# Fitting a nanobody to a sugar acetyltransferase

How does a binder grip a surface where greasy side chains sit among charged ones? Burying the first kind is rewarding, while taking water from the second is costly unless a partner replaces it. That is the problem posed by this loop-rich site on a NeuD/PglB/VioB family sugar acetyltransferase from Bacillota. All structures here are computed, and each mutation's effect is deduced from a model's assessment of the interface, not from measurement.

Target sequence: MKDLIIVGAGGFGRELLSYALDIERGGMVEWKVKGFINDILGALDNYEINYPILGPINGHIVQENAVYICAIGDSKARLSIGRELQLKGAKFINLIHSSVTIRERIEMGVGNIFCPYSGVNPDVKFGDFVLVNGGSWFGHDCIIEDGVTVSSNCDITGNCILEEGVFLGTRSVIIPKRKIGKYAKISAGAVVFTHVKPERTMIGNPAKILK

Starting nanobody: QVQLQESGGGLVQAGGSLRLSCAASERLSRINVVGWFRQGPGKEREFAAAINILSGYTYYADSVKGRFTISRDNDKNTVYLQMNSLKPDDTAVYYCAATYRYLKSPNIEESDLDYWGQGTQVTVSS

In silico complex, binder last:
Amino acid sequence: MKDLIIVGAGGFGRELLSYALDIERGGMVEWKVKGFINDILGALDNYEINYPILGPINGHIVQENAVYICAIGDSKARLSIGRELQLKGAKFINLIHSSVTIRERIEMGVGNIFCPYSGVNPDVKFGDFVLVNGGSWFGHDCIIEDGVTVSSNCDITGNCILEEGVFLGTRSVIIPKRKIGKYAKISAGAVVFTHVKPERTMIGNPAKILK
Amino acid sequence: QVQLQESGGGLVQAGGSLRLSCAASERLSRINVVGWFRQGPGKEREFAAAINILSGYTYYADSVKGRFTISRDNDKNTVYLQMNSLKPDDTAVYYCAATYRYLKSPNIEESDLDYWGQGTQVTVSS
Repeated sequence: MKDLIIVGAGGFGRELLSYALDIERGGMVEWKVKGFINDILGALDNYEINYPILGPINGHIVQENAVYICAIGDSKARLSIGRELQLKGAKFINLIHSSVTIRERIEMGVGNIFCPYSGVNPDVKFGDFVLVNGGSWFGHDCIIEDGVTVSSNCDITGNCILEEGVFLGTRSVIIPKRKIGKYAKISAGAVVFTHVKPERTMIGNPAKILK
Repeated sequence: QVQLQESGGGLVQAGGSLRLSCAASERLSRINVVGWFRQGPGKEREFAAAINILSGYTYYADSVKGRFTISRDNDKNTVYLQMNSLKPDDTAVYYCAATYRYLKSPNIEESDLDYWGQGTQVTVSS
């Protein structure tokens, strides 16, 4: 039985604790939640949470009997912190809530988070440290690269490519066969009809370049 | 289609241990569930253990829980069943089985698995 250590104790860290406990109660895992690591040691002081912050992320000594999940919302920070811990020997799990729908022939790396009621159609590939927030769906044959963040209730349709670090705001939609370039940001509610170059911010329906 | 090859069966005394291996013909990351079923003399084939490759979630029949451990080695495309504290009732042909479907239920049935190996005999003497 391994210890699960949650990296990050902000709002999403608290959400992820809730999801991890659902999975732990299901009895299907070889881990139990031990607590958090977080650079703000008092981050949970105002909440009734019976799991401690074990220490800071900075300078964390990876524990041999532990597995990790990174609950940091920001794409760059999550990917950077995850990779640093991996280089120190941390083993990252995939955390897939029990309500998630997953179809056939899905590939994924490690450190990925699938929040409640999200869904994945056949033949989708995920990298590492992808965060899929609740209610979001992927069409067939999508490729989702490292560090991508999908906010709640997004529709990513068939044959889309979301490159490293892409951020999709809540309720955004990507039409089929579109490539969203590295670290591009799709604002909440946007409907994207075009390929999007790296680092662009898109807004509206139809989506246009904001900056 | 994935093909599965079991190995590691044999004769062991009660209280002993064996490790079964299931080699897959393709990357484990493309296979969502790998599991073990067993069929004892004169009995129906029954579920023993399974692992969801994507999540690492494990499932055990009550009769083996705490004694058997399922694990995987993605680099070798192999799933293992470590069987400890073996009892004569554990005597069976052990089958590796797999599906590309993600299974959520702790009640895993034969119909949930689409691809099957040939089986390996485990015999536990008193």

Numbering runs sequentially along each chain, not by an antibody scheme. Mutations are always in the nanobody, and each design is built on the best so far, called the current lead.

## CDR2 and its neighbouring loops

What happens on changing Thr58 to Leu, where the CDR2 threonine shares a backbone hydrogen bond with target Met28 and rests against target Glu30? The mutation is expected to enhance affinity greatly, and this design becomes the current lead. Leucine keeps the bond and packs against target Met28, Val29 and Glu30, probably because a larger nonpolar side chain covers this stretch better. Nearby, the nanobody's Ile51 and Gly56 engage target Glu30 and its Tyr60 meets target Met28, although its Tyr100 loses target Glu104.

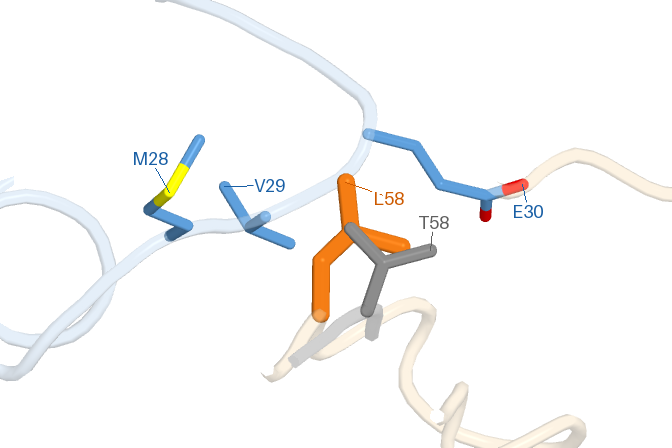
Thr58 to Leu beside target Met28, Val29 and Glu30, with the old side chain gray, the new one orange and target residues blue. The close-ups each come from a single predicted structure, whose polar contacts are dashed; some don't hold up in repeat predictions, and the text doesn't count them.

What of Gly56 to Lys with Lys104 to Thr, when the glycine bonds to the backbone of target Glu30 and the CDR3 lysine to that of target Val100? The pair is expected to reduce affinity sharply, and no reliable binding arrangement emerges. The backbone at 56 may need glycine's freedom, but either mutation could be responsible.

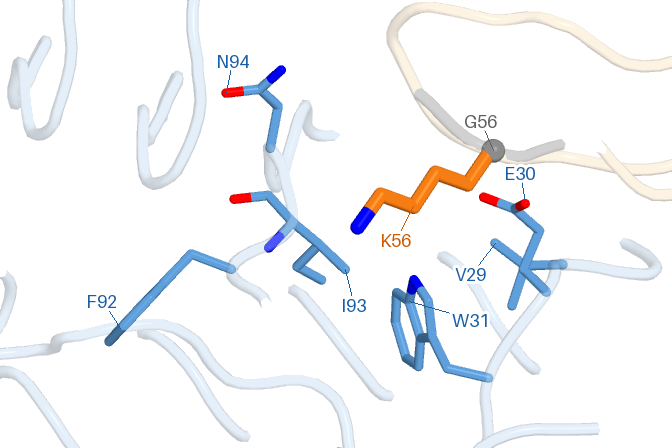
Gly56 to Lys, laid onto the earlier design's pose, near target Val29, Glu30, Trp31 and Asn94.

## CDR3 and CDR1 along the charged stretch

The nanobody's Tyr100 lies against target Arg105, so how does Tyr100 to Arg fare? Affinity is expected to stay about the same, and the current lead stands. The arginine only grazes Arg105, and the nanobody's Arg27 loses its salt bridge to target Glu107. These contacts do not explain why the cost is so small.

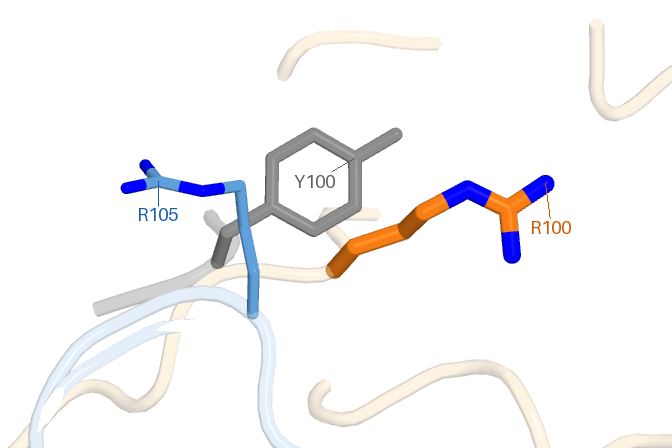
Tyr100 to Arg beside target Arg105.

What follows from Arg30 to Phe plus Ile51 to Arg, whose original side chains lean on target Glu107 and Glu30, respectively? This design is expected to reduce affinity severely, and the model cannot place it with confidence. Phenylalanine removes a positive charge beside an acid, while arginine may crowd the space that isoleucine fills. Their effects cannot be separated.

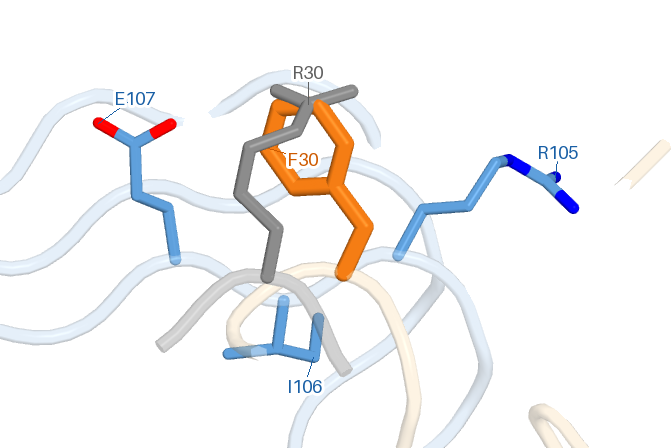
Arg30 to Phe near target Arg105, Ile106 and Glu107.

Leu58 covers target Met28 through Glu30, and Tyr100 touches target Arg105. What do Leu58 to Glu and Tyr100 to Gln do? Together they are expected to reduce affinity greatly, leaving no dependable pose. A carboxylate beside nonpolar residues and another glutamate is a plausible cause, though the glutamine may contribute.

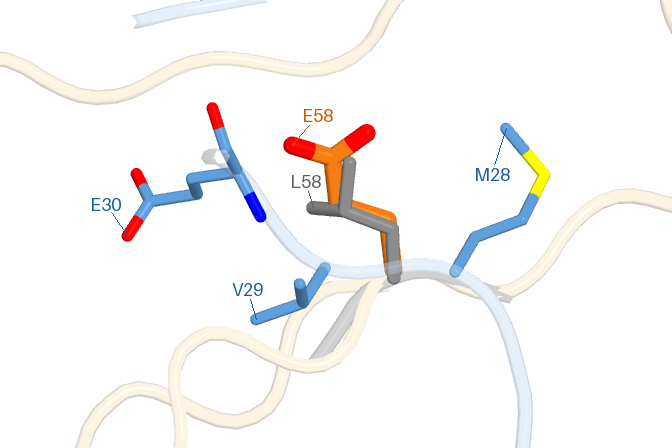
Leu58 to Glu, laid onto the earlier design's pose, beside target Met28, Val29 and Glu30.

In CDR1, Arg27 forms a salt bridge with target Glu107, and Ser29 brushes target Ile106 through Met108. How does the loop respond to Arg27 to Glu with Ser29 to Gly? A steep reduction in affinity is expected, with the binding geometry unresolved. Turning attraction to Glu107 into repulsion is the likelier explanation, but neither mutation is isolated.

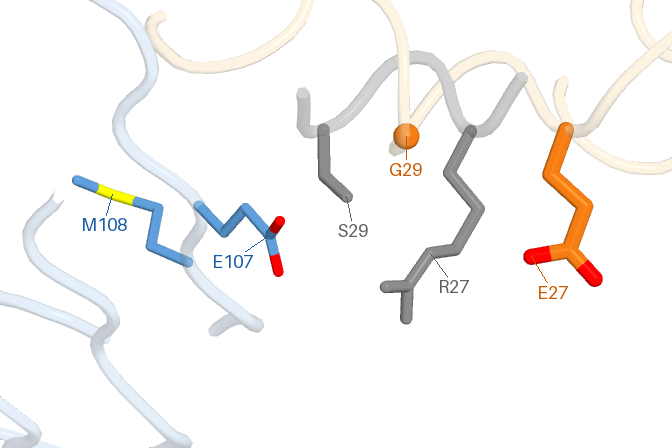
Ser29 to Gly and Arg27 to Glu near target Glu107 and Met108.

## The packing side chains of CDR1 and CDR2

Ile51 sits against target Glu30, and Leu54 against target Ile106 and Met108. What comes of Ile51 to Leu and Leu54 to Val? These mutations are expected to reduce affinity heavily, and the complex has no trustworthy arrangement. Both preserve nonpolar character, so shape may matter: valine has less reach, and leucine branches differently from isoleucine.

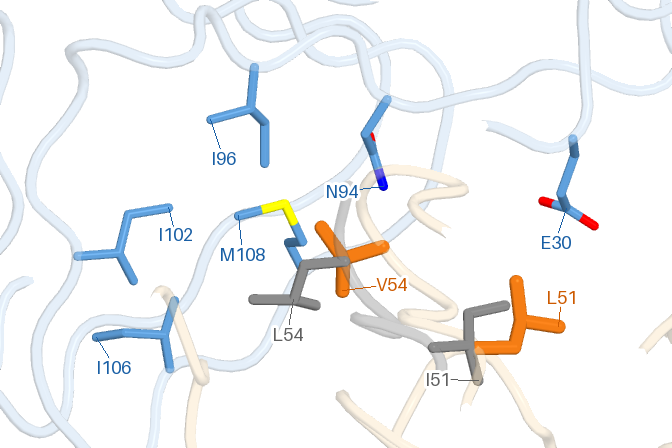
Leu54 to Val and Ile51 to Leu among target Glu30, Asn94, Ile96, Ile102, Ile106 and Met108.

What does Arg30 to Met do alone, given that the arginine packs against target Glu107? It is expected to reduce affinity drastically, again without a convincing pose. Methionine is also long and flexible, which suggests that arginine's charged, hydrogen-bonding tip matters here. That would fit the phenylalanine design too.

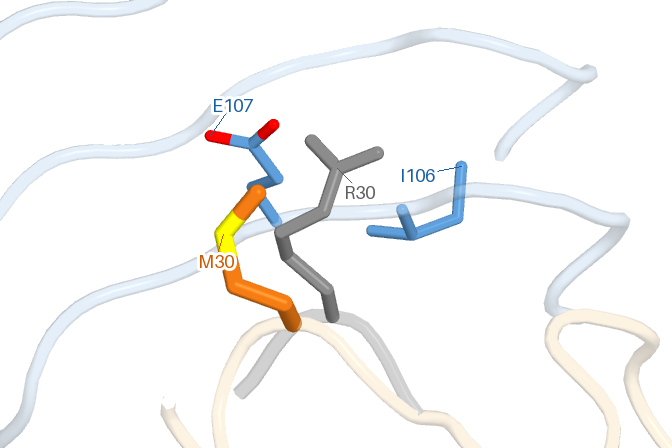
Arg30 to Met beside target Ile106 and Glu107.

Ser55 rests on target Ile96, and Tyr100 on target Arg105. What is the effect of Ser55 to Ala with Tyr100 to Arg? The combination is expected to enhance affinity, and both mutations enter the current lead. Ala55 still meets Ile96, Arg100 packs on Arg105 and bonds to it backbone to backbone, and the nanobody's Lys104 gains a hydrogen bond to the backbone of target Ser98. Since Arg100 alone changed little, the gain probably comes from alanine suiting a nonpolar neighbour, or from the two cooperating.

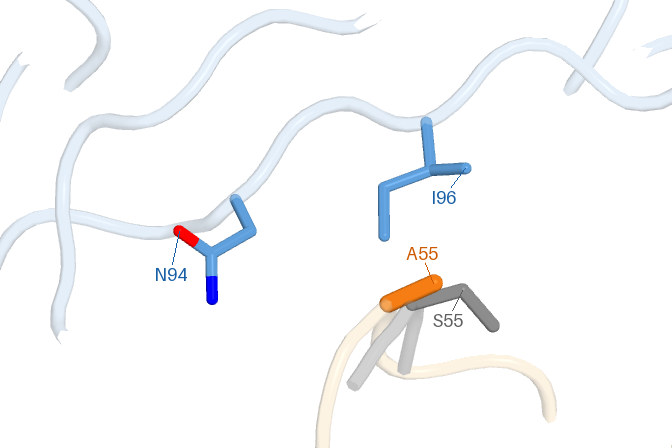
Ser55 to Ala near target Asn94 and Ile96.

## Across the three loops

What about Ser29 to Gly, Asn32 to Gln, Tyr57 to Ile and Ser105 to Asn together? Ser29 skims target Ile106 through Met108, and Asn32 skims target Arg103, Arg105 and Ile106. Tyr57 packs on target Ile23 and bonds to the backbones of target Ile96 and Ser98, while Ser105 has no stable partner. This design is expected to enhance affinity and takes over as the current lead.

Gly29 now bonds backbone to backbone with target Met108, Gln32 reaches the backbone of target Arg103, Ile57 packs on target Val29, and Asn105 remains unengaged. The nanobody's Arg100 adds a hydrogen bond to the backbone of target Arg105, and its Tyr102 settles against target Arg103. Meanwhile its Leu54, Arg101 and Lys104 give up contacts with target Asn94, Glu104 and Ser98, respectively. A closer backbone fit may outweigh those losses, but no single mutation can be credited.

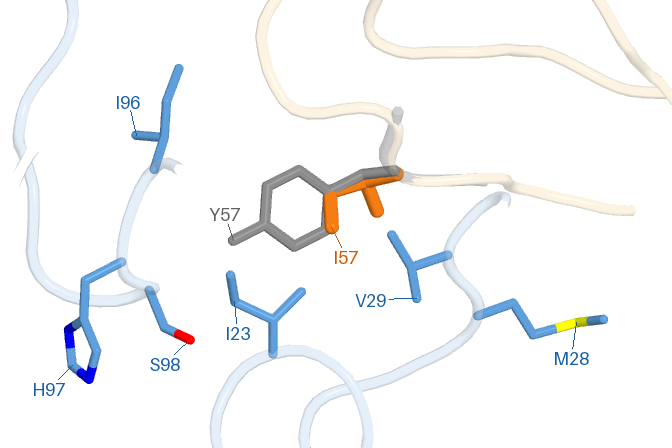
Tyr57 to Ile among target Ile23, Met28, Val29, Ile96 and Ser98.

Gly56, Ile57 and Leu58 now line target Met28 through Glu30, and Tyr102 touches target Arg103. Where do Gly56 to Ile, Ile57 to Phe, Leu58 to Met and Tyr102 to Met take the design? They are expected to reduce affinity by a wide margin, and its placement becomes uncertain. Added bulk may disturb the CDR2 backbone pairing, although there are too many changes to tell.

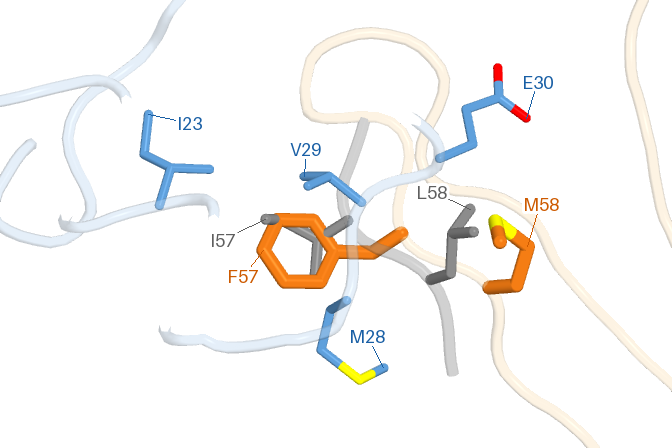
Leu58 to Met and Ile57 to Phe near target Ile23, Met28, Val29 and Glu30.

With Gly29 bonded to target Met108 and Arg100 both bonded to and packed on target Arg105, what do the reversions Gly29 to Ser and Arg100 to Tyr bring? They are expected to reduce affinity, so glycine and arginine stay. Ser29 loses the Met108 bond, and Tyr100 keeps the packing and backbone pairing but lacks arginine's additional hydrogen bond. The nanobody's Ile57 and Tyr102 also lose their packing, suggesting that one or both reversions loosen the wider fit.

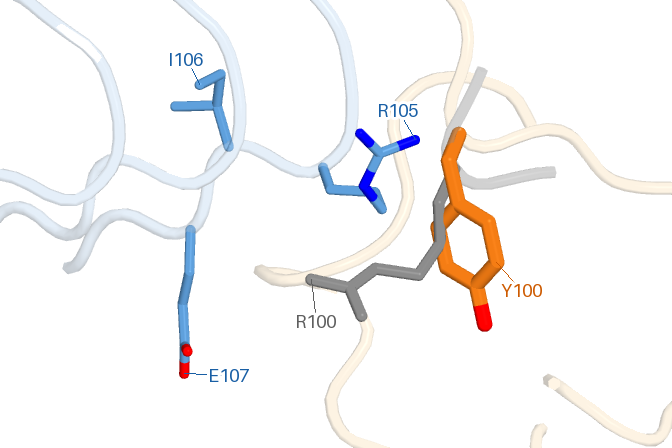
Arg100 to Tyr beside target Arg105, Ile106 and Glu107.

## The CDR3 and CDR2 contact edges

How do Arg100 to Ser and Tyr102 to Ile play out, replacing side chains that lie on target Arg105 and Arg103? A large reduction in affinity is expected. Ser100 retains only the backbone pairing with Arg105, while Ile102 packs on target Arg103 and Glu104. Serine is probably too short to cover Arg105, though losing the aromatic ring at 102 may also count.

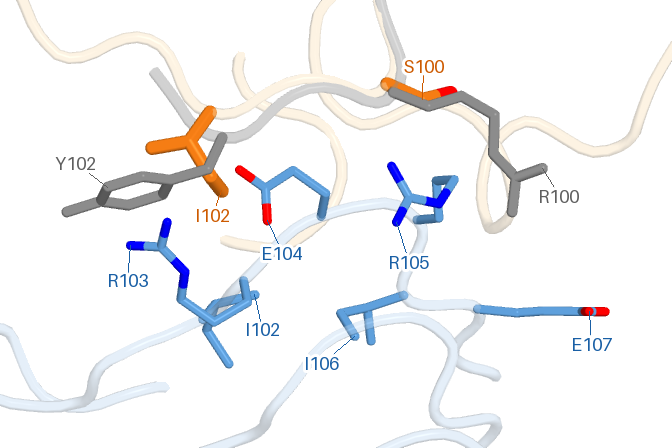
Arg100 to Ser and Tyr102 to Ile along target Ile102 through Glu107.

What results from Leu58 to Asp with Arg100 to Phe, altering the contacts with target Met28 through Glu30 and with target Arg105? This pairing is expected to reduce affinity strongly, and no well-defined complex appears. Like glutamate, aspartate at 58 could repel target Glu30, but phenylalanine also gives up arginine's side-chain hydrogen bonding.

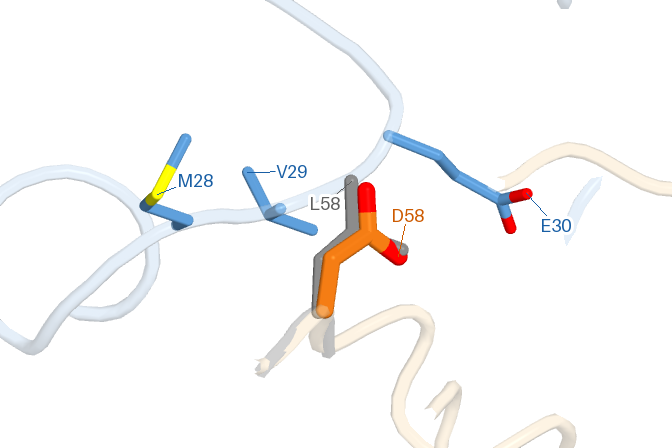
Leu58 to Asp, laid onto the earlier design's pose, beside target Met28, Val29 and Glu30.

The nanobody's Arg101 makes only glancing contact with target Glu104, so what does Arg101 to Tyr change? It is expected to reduce affinity substantially. Tyrosine does pack on Glu104, but the nanobody's Ile57 and Tyr102 lose their packing, and its Arg100 loses the additional hydrogen bond. Arginine may help through charge attraction or by supporting the loop's shape, roles that a light contact can conceal.

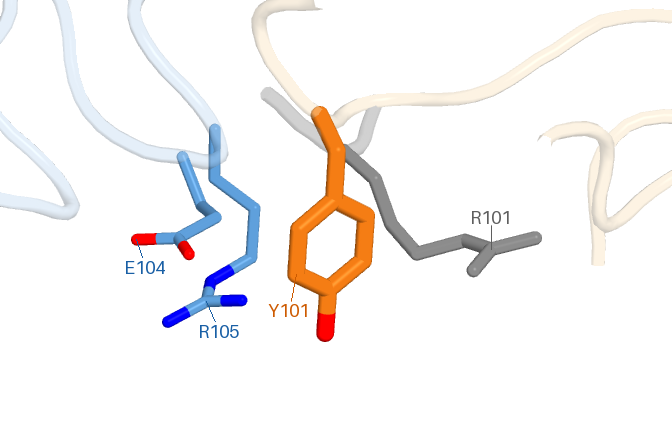
Arg101 to Tyr near target Glu104 and Arg105.

What of Leu58 to Ala and Tyr102 to Phe, where leucine spans target Met28 through Glu30 and tyrosine meets target Arg103? Trimming both is expected to reduce affinity greatly, with no credible pose remaining. Alanine removes most of leucine's packing surface, a likely cause, but the missing tyrosine hydroxyl cannot be ruled out.

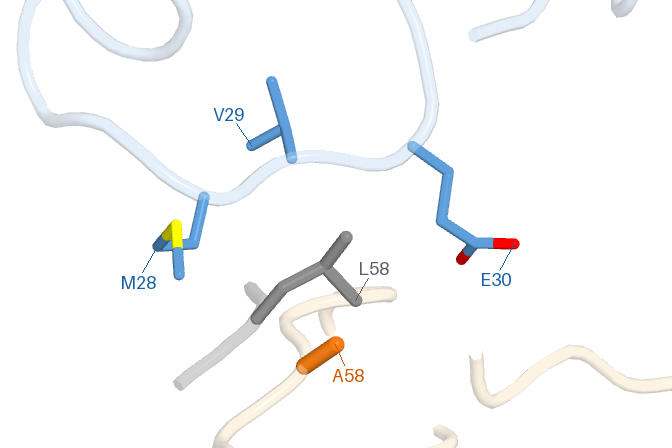
Leu58 to Ala beside target Met28, Val29 and Glu30.

## The whole interface

The best design overall carries Ser29 to Gly, Asn32 to Gln, Ser55 to Ala, Tyr57 to Ile, Thr58 to Leu, Tyr100 to Arg and Ser105 to Asn. Its interface is predicted with confidence, and it is expected to enhance affinity greatly over the starting nanobody.

Final nanobody: QVQLQESGGGLVQAGGSLRLSCAASERLGRIQVVGWFRQGPGKEREFAAAINILAGILYYADSVKGRFTISRDNDKNTVYLQMNSLKPDDTAVYYCAATRRYLKNPNIEESDLDYWGQGTQVTVSS

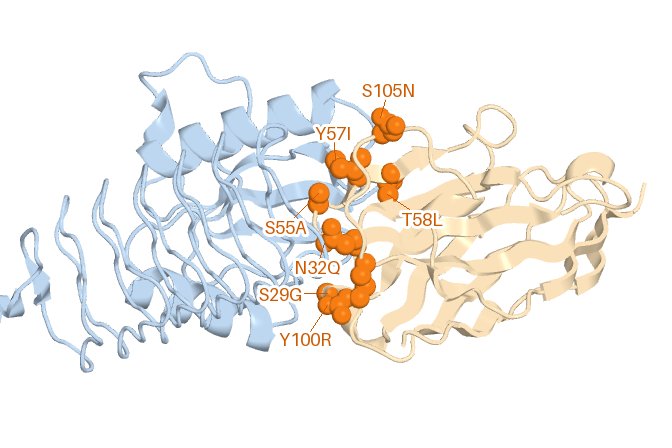
The final complex, with the target pale blue, the nanobody pale orange and the side chains that differ from the start as orange spheres.

The predictions favor a binder that pairs with exposed backbone in two regions of this target. At target Met28 through Glu30, the clearest preference is for the nonpolar bulk of the nanobody's Leu58, accompanied by Gly56, Ile57 and Ile51. Framework Tyr60 also packs on target Met28, while framework Arg72 and Asp75 form salt bridges with target Glu30 and Lys91.

Along target Arg103 through Met108, the predictions favor arginines at nanobody positions 30 and 101, near target Glu107 and Glu104, each supported by a single mutation. With less certainty, they favor Arg27 and Gly29 at the backbone of target Met108, Leu54 on target Ile106 and Met108, Gln32 and Tyr102 at target Arg103, and Arg100 along target Arg105. Small, nonpolar Ala55 appears to suit target Ile96.

The changes to avoid are uncharged replacements for Arg30 or Arg101 and, on the evidence of combined mutations, acids at 27 or 58, bulk at 56, and shorter side chains at 54, 58 or 100.